User: What are the target and the starting minibinder, and how do they sit together?

Target, a histidine kinase sequence from Corynebacterium, possibly a single domain: MGTTDTLKPLTIQRAKDVFAKQGWQYDDAGEFSIRSGFAGIGLEISHIEPNVNVISTVAVDSIGQDRYEEVREWVEQYNYTKAYPTVTALKDANRGITALGVAYSMPGHWGYTDAQFESHVLTGIQGVVAASRDFLAAFAPQVLQQIDAMAQQG

Starting binder, 73 residues: SKLSDEEIEKELRKLFKKYMKNGVNEKLLKEILKFIKAERKESEPRFDEDNGVIVFYDKDGNLVHYIPLYLFQ

Here is the predicted structure of the unmutated complex.
């Protein structure tokens, strides 16, 4: 038994509590969401009752719309071979680019204990960051190199 | 060209009918509409019927967020 085994509804405050425990920074993004970043990947954690979702959108200018079908094929293989997160090829017609949507859902119909909630948030963040970075490695490796170089300047 | 509240609800119901196993779940639809209302302070929704997703664009037209309906199956 953990310190609490009570099943409680998922809320955005519980995500904030996990971030505080881990010492992670975040910005409030309105009533239902927070935003943060990990390893150069921006993400949003949002509550849409009864679920909490961890979502990244990876939109870089170097991945043009002409690569949409290539990205869609990569997405198909990623979703076929990975249990999580789920990825989606997105068109951003305004910028003329292909973006990646990355999503991890925490279904909350029955509630989570504190230990379950923390574990799923950590797992979701790790998965979303990994898929986002895998995409950059495949389609825009120089962007990933720039991200990692900036992190080293510290 | 922002979508009206009526247009947003109509488009969301259309996505539910196409992608959700049990059609329109009114409780979930209300929760998604509530999220969209809050998000509209910074961005505008558009509906990608082919992928079953709601995408959000900021005032400069940049894609900044998305919600795939399949997360709520």
């Amino acid at each position: 038994m953990g310190t609490t085994d009570t099943l409680k509804p998922l809320t955005i405050q519980r995500a904030k509590d996990v971030f505080a425990k881990q010492g992670w920074q975040y910005d409030d993004a309105g009533e239902f969401s927070i935003r943060s970043g990990f390893a150069g990947i921006g993400l949003e954690i949002s509550h849409i009752e009864p679920n909490v979702n961890v979502i990244s959108t990876v939109a870089v200018d170097s991945i043009g719309q002409d690569r949409y079908e290539e990205v869609r094929e990569w997405v198909e293989q990623y979703n076929y071979t990975k249990a999580y997160p789920t990825v989606t090829a997105l068109k951003d017609a305004n910028r003329g680019i292909t973006a990646l949507g990355v999503a991890y859902s925490m279904p909350g119909h029955w509630g989570y204990t504190d230990a379950q909630f923390e574990s799923h948030v950590l797992t979701g963040i790790q998965g979303v960051v990994a898929a986002s970075r895998d995409f950059l490695a495949a389609f825009a490796p120089q962007v990933l190199q720039q991200i990692d170089a900036m992190a080293q300047q510290g | 060209s922002k979508l009206s509240d009526e247009e947003i609800e109509k488009e969301l119901r259309k996505l539910f009918k196409k992608y959700m196993k049990n059609g329109v779940n009114e409780k979930l639809l209300k929760e998604i509409l509530k999220f969209i209302k809050a998000e509209r302070k910074e961005s505008e929704p558009r509906f990608d019927e082919d992928n079953g997703v709601i995408v959000f664009y900021d005032k400069d037209g940049n894609l900044v967020h998305y919600i795939p309906l399949y997360l709520f199956q």

Advisor: The binder's second helix lies against target F32, I48 and their neighbours. Its third strand and flanking loops cover a target sheet that includes I55, T57, L90 and A103. All structures and outcomes here are computed, not measured, with each sequence change judged by how a structure prediction rates the interface.

User: Is the predicted effect of L28N, in the second helix, on affinity positive, negative, or null?

Advisor: Essentially null. Binder L28 only grazes target E49, and asparagine finds no steady partner, so this position seems to contribute little. A few contacts shift elsewhere without evident cost.

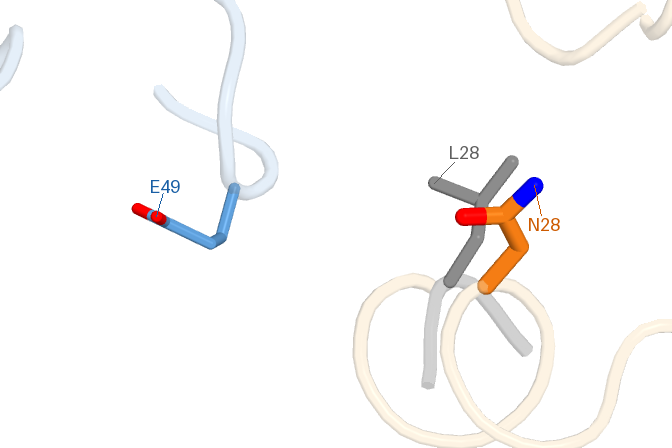
L28N beside target E49, with the old side chain gray, the new one orange and target residues blue. These views use one predicted model apiece and draw its polar contacts as dashes; the text goes by what most predictions agree on, which may be fewer bonds.

User: What consequence do F35W, L63Q and F72H together have for binding?

Advisor: Predicted binding becomes far weaker, and the binder can no longer be placed with confidence. Originally, binder F35 rests on target F32, S46 and I48, binder L63 on target T57, L90 and D92, and binder F72 on target I48 and N51. Extra bulk at 35 or polarity at 63 and 72 could disturb that packing, but the blame cannot be divided.

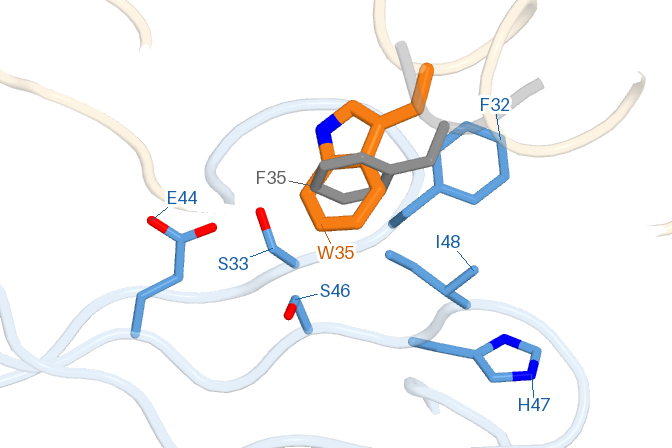
F35W with target F32, S46 and I48.

User: Would you expect L63N alone to help this binder engage the target?

Advisor: No, it should hinder engagement severely. From the loop before the third strand, leucine reaches target T57, L90 and D92. Asparagine keeps only T57 and loses the backbone hydrogen bond to D92. A short, polar side chain probably cannot cover the nonpolar surface around L90.

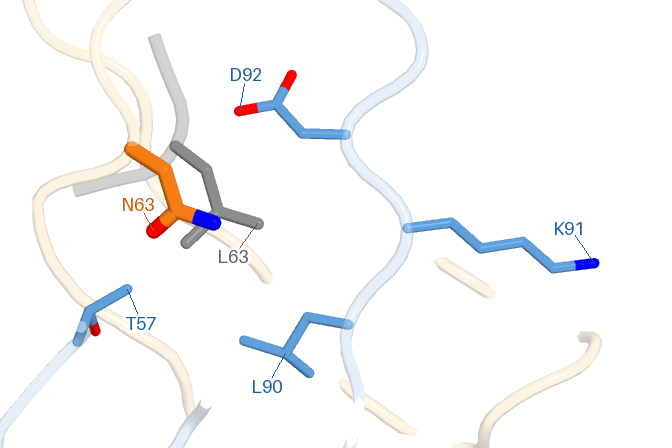
L63N with target T57, L90 and D92.

User: Is the modelled effect of Y66L, in the third strand, positive, negative, or null?

Advisor: Negative. Tyrosine lies across target I55, T57, L90, G101 and V102, and hydrogen-bonds to the target backbone from G101 to A103. Leucine touches just I55 and G101, while binder L63 loses its hold on target D92. Leucine seemingly offers nothing to replace the lost packing and polar contacts.

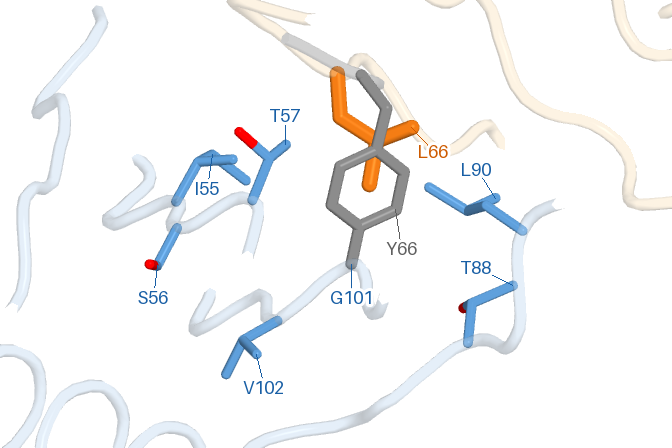
Y66L with target I55, T57, L90 and G101.

User: What does F35L do to binding?

Advisor: It is predicted to become much weaker. Leucine keeps target I48 but gives up F32 and S46, and binder A38 also comes away from target F32. Being hydrophobic is apparently not enough here: the broad, flat phenyl ring spans a patch that leucine cannot.

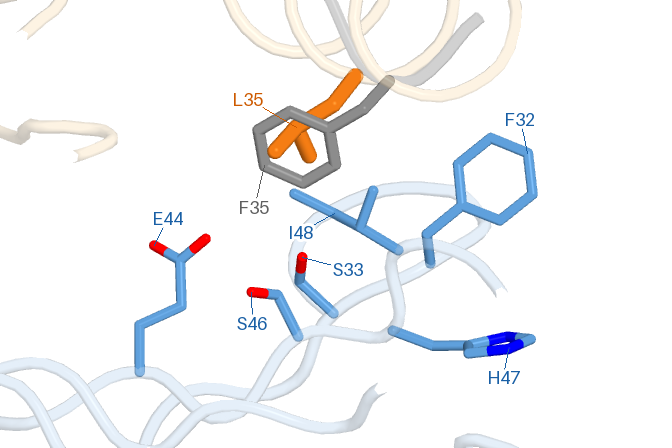
F35L with target F32, S46 and I48.

User: Would you expect E39S, further along that helix, to help?

Advisor: No, predicted engagement is about the same. Binder E39 forms a salt bridge with target R35 but also sits near the like charge of target E44. Serine makes no lasting contact, so losing an attraction and a repulsion together may roughly cancel.

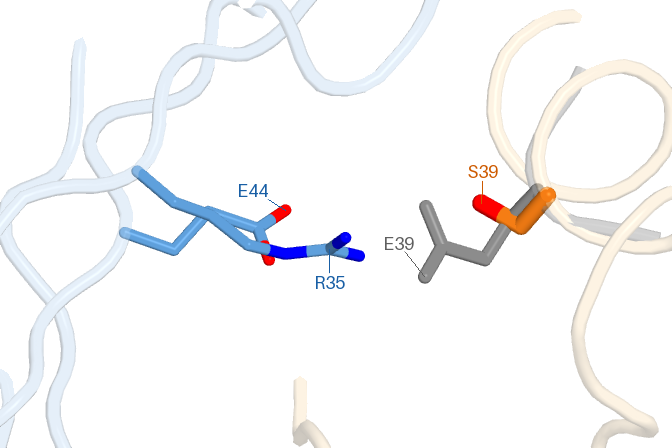
E39S with target R35 and E44.

User: Taken together, are F35M, V53A and N62D positive, negative, or null for affinity?

Advisor: Strongly negative in the prediction. Methionine at 35 retains only target I48, as leucine does. Alanine at 53, in the second strand, loses a faint touch on target L90, while aspartate at 62 adds a salt bridge to target R95. The resemblance to F35L makes the missing ring a plausible cause, though this variant does not isolate it.

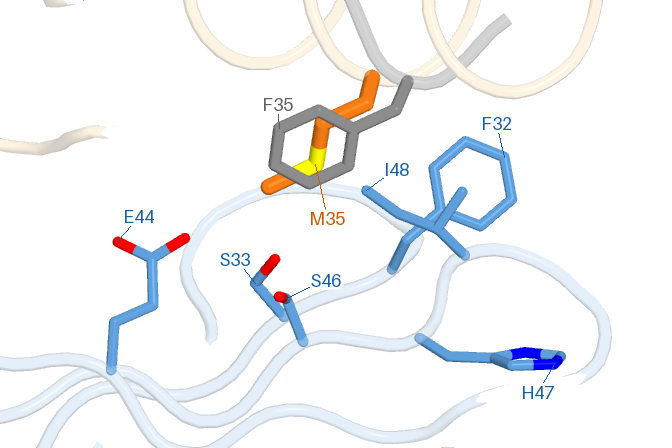
F35M with target F32, S46 and I48.

User: What follows for binding from E31R, N51G and G61T?

Advisor: Modelled binding falls sharply, and no reliable docked arrangement emerges. Beforehand, binder E31 leans on target E49, binder N51 on target T88, and the backbone of binder G61 hydrogen-bonds to target N94. Adding or removing glycine changes the shapes a loop can adopt, which may matter, but the contacts do not identify a culprit.

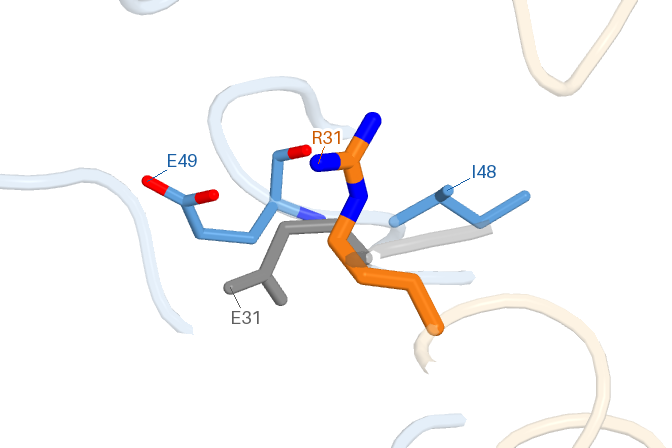
E31R with target I48 and E49.

User: Would you expect L71I, near the binder's C terminus, to help?

Advisor: Yes, it should help, and this variant becomes the best design so far. Isoleucine keeps the packing on target N53 and S105 and the backbone hydrogen bond to S105, but drops contacts with target N51 and A103. The contacts alone do not explain the gain. Branching closer to the backbone may steady this loop.

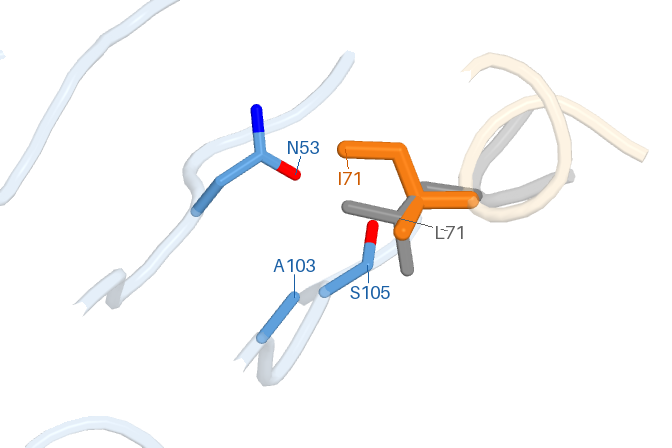
L71I with target N53, A103 and S105.

User: With I71 in place, is the effect of E39K positive, negative, or null?

Advisor: Positive, by prediction, so K39 joins I71 in the best design so far. The charge relationships swap: lysine forms a salt bridge with target E44 and now sits near the like charge of target R35. Since serine changes little, removing the acid seems insufficient, and pairing with E44 is the likelier benefit.

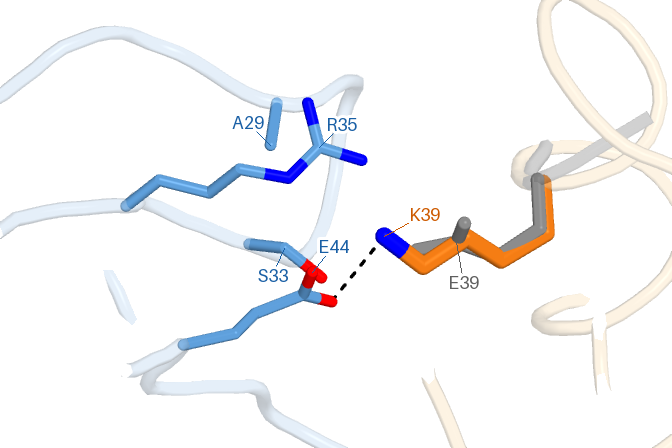
E39K with target R35 and E44.

User: What consequence does the neighbouring A38D have?

Advisor: Hardly any for predicted binding, and it is not kept. Alanine touches only target F32. Aspartate also reaches target G30 and E31 and hydrogen-bonds to the E31 backbone, but brings its charge near that glutamate's. The added contacts may be offset by repulsion or the cost of shedding water.

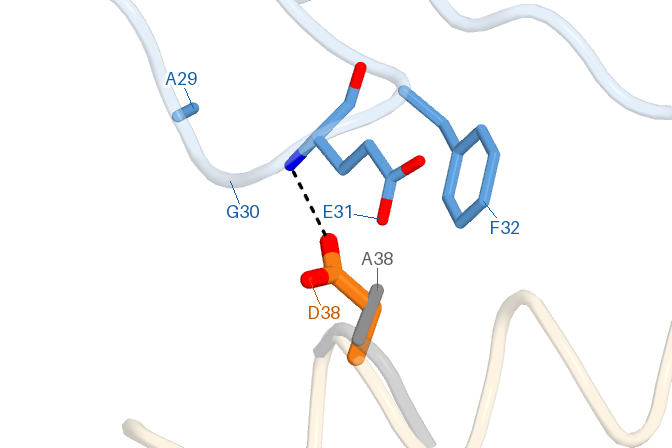
A38D with target G30, E31 and F32.

User: Should I67R, in the third strand, help the binder engage?

Advisor: No, it is expected to hinder engagement greatly. Isoleucine packs on target I48. Arginine leaves I48 to form a salt bridge with target E44, hydrogen-bond to S46 and touch I55. Meanwhile, binder F35 loses target F32. The new polar contacts apparently cannot pay for disrupting this hydrophobic cluster.

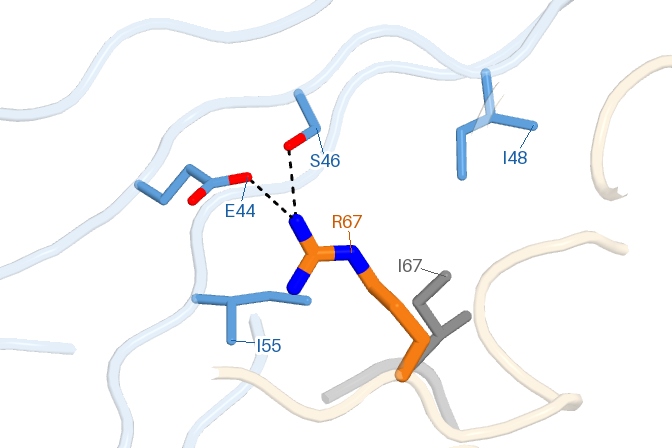
I67R with target E44, S46, I48 and I55.

User: Is the combination of Y19H, A38D and N62Y positive, negative, or null?

Advisor: It is predicted to be positive, and all three substitutions enter the best design so far. Position 19, in the first helix, has no steady target contact either way. Binder D38 makes the same contacts as when tried alone. Tyrosine at 62 lies against target R95, which asparagine only brushes in the preceding design, and binder F72 regains target N51. Aromatic rings pair well with arginine, so Y62 is a plausible contributor, but its share is not isolated.

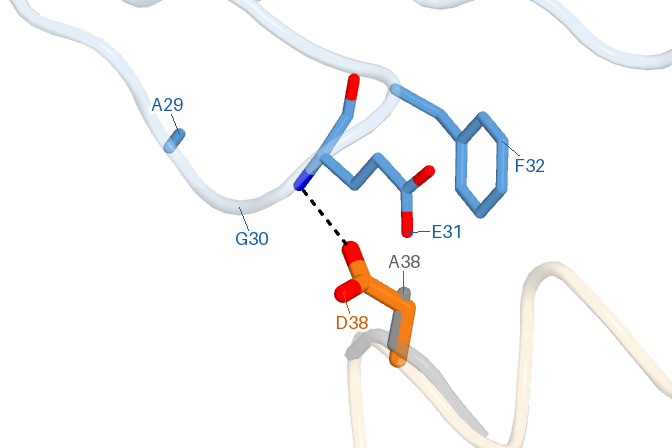
A38D with target G30, E31 and F32.

User: What does D38E then do to binding?

Advisor: Computed binding is essentially unchanged. The longer acid keeps the packing on target G30, E31 and F32, the hydrogen bond to the E31 backbone and the nearby like charge. This site appears to tolerate the extra length.

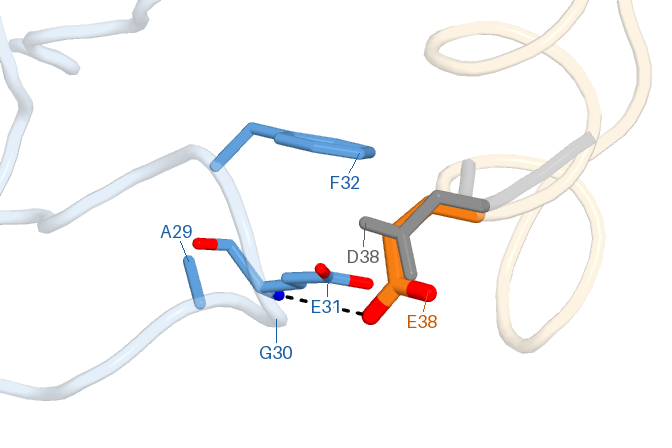
D38E with target G30, E31 and F32.

User: Would you expect D38N to help?

Advisor: No, engagement seems unaffected in the prediction, and D38 stays. Asparagine preserves the packing and hydrogen bond while removing the like charge near target E31. That this brings no gain argues against repulsion being an important cost here.

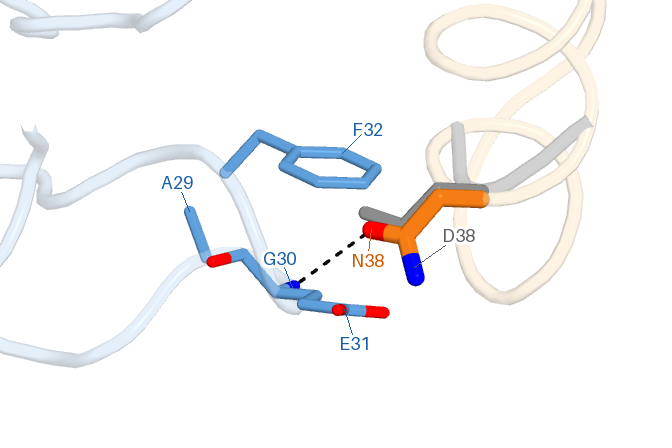
D38N with target G30, E31 and F32.

User: Is the expected effect of L63M positive, negative, or null?

Advisor: About null, so L63 remains. Methionine covers target T57, L90 and D92 as leucine does, and extends to A99. Set beside the asparagine result, this suggests that a sizeable nonpolar side chain matters more than its exact shape.

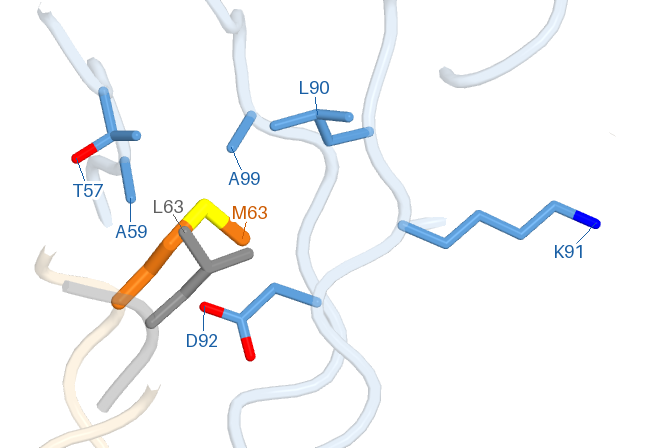
L63M with target T57, L90, D92 and A99.

User: How do L28F, K34E and L63E together affect binding?

Advisor: It becomes far weaker in the prediction, which leaves the binder's placement uncertain. Before the change, binder L28 skims target I48 and E49, binder K34 rests on target F32, and binder L63 covers target L90. An acid at 63 would face nonpolar surface and the like charge of target D92. That fits this position's dislike of asparagine, although the other substitutions may contribute.

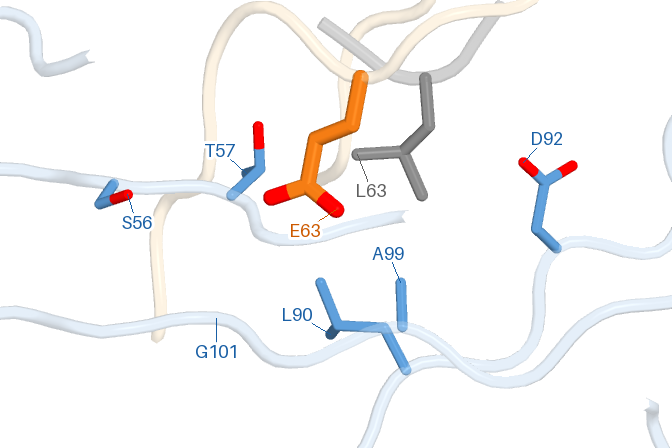
L63E, overlaid on the earlier design's pose, with target T57, L90 and D92.

User: Would you expect Y62K, Y66S and Y70I together to help?

Advisor: No, modelled engagement stays about level, and they are not kept. Lysine at 62 still lies against target R95. Serine at 66 trades tyrosine's broad contacts for hydrogen bonding to target T57. Isoleucine at 70 loses a hydrogen bond to target T88 and scarcely reaches T86. Elsewhere, binder I67 leaves target I48, but binder V53 gains target L90, binder P68 gains target A103, and the backbone of binder L63 bonds to target D92. This rearrangement may compensate, so tyrosine at 66 is not indispensable in every setting, despite the leucine result.

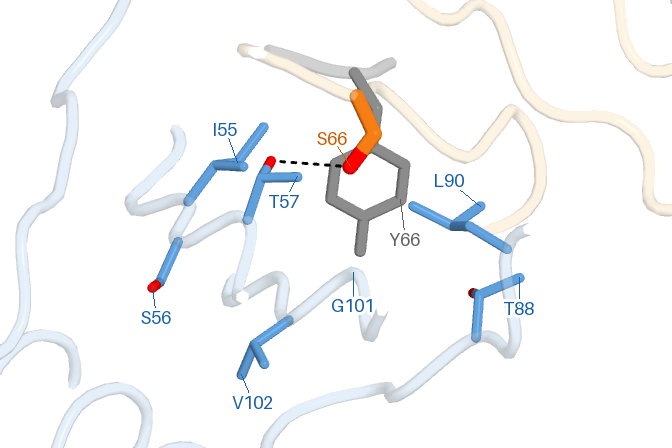
Y66S with target I55, T57, L90 and G101.

User: Which design is best overall?

Advisor: The one carrying Y19H, A38D, E39K, N62Y and L71I. Its modelled interface is confident, and its predicted binding is far better than the starting design's.

Final binder: SKLSDEEIEKELRKLFKKHMKNGVNEKLLKEILKFIKDKRKESEPRFDEDNGVIVFYDKDGYLVHYIPLYIFQ

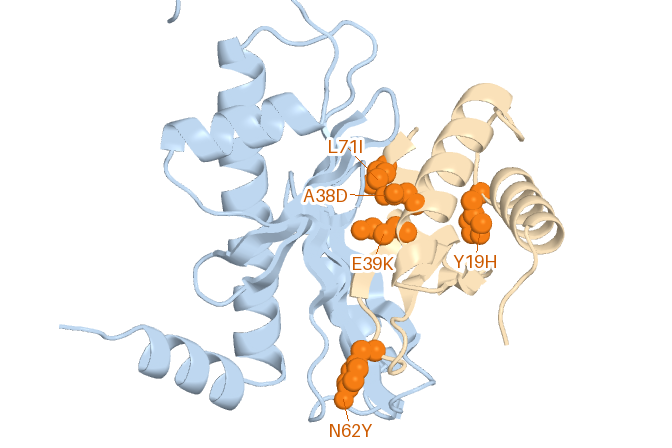
The whole final complex, with the target pale blue, the binder pale orange and side chains that differ from the start as orange spheres.

User: What does this target want from a binder?

Advisor: The predictions favor nonpolar cover on two patches. Around target F32 and I48, they favor phenylalanine at binder 35 and isoleucine at binder 67. Around target T57 and L90, they favor leucine or methionine at binder 63, with tyrosine preferred to leucine at binder 66.

They also favor isoleucine at binder 71 and lysine at binder 39, paired with target E44. Tyrosine at binder 62 may help against target R95, though the evidence comes only from a combination. Binder 38 accepts alanine, aspartate, glutamate or asparagine.

They disfavor removing the ring at 35, placing polar residues at 63, and trading hydrophobic packing at 67 for a salt bridge. Extra contacts alone do not ensure stronger predicted binding.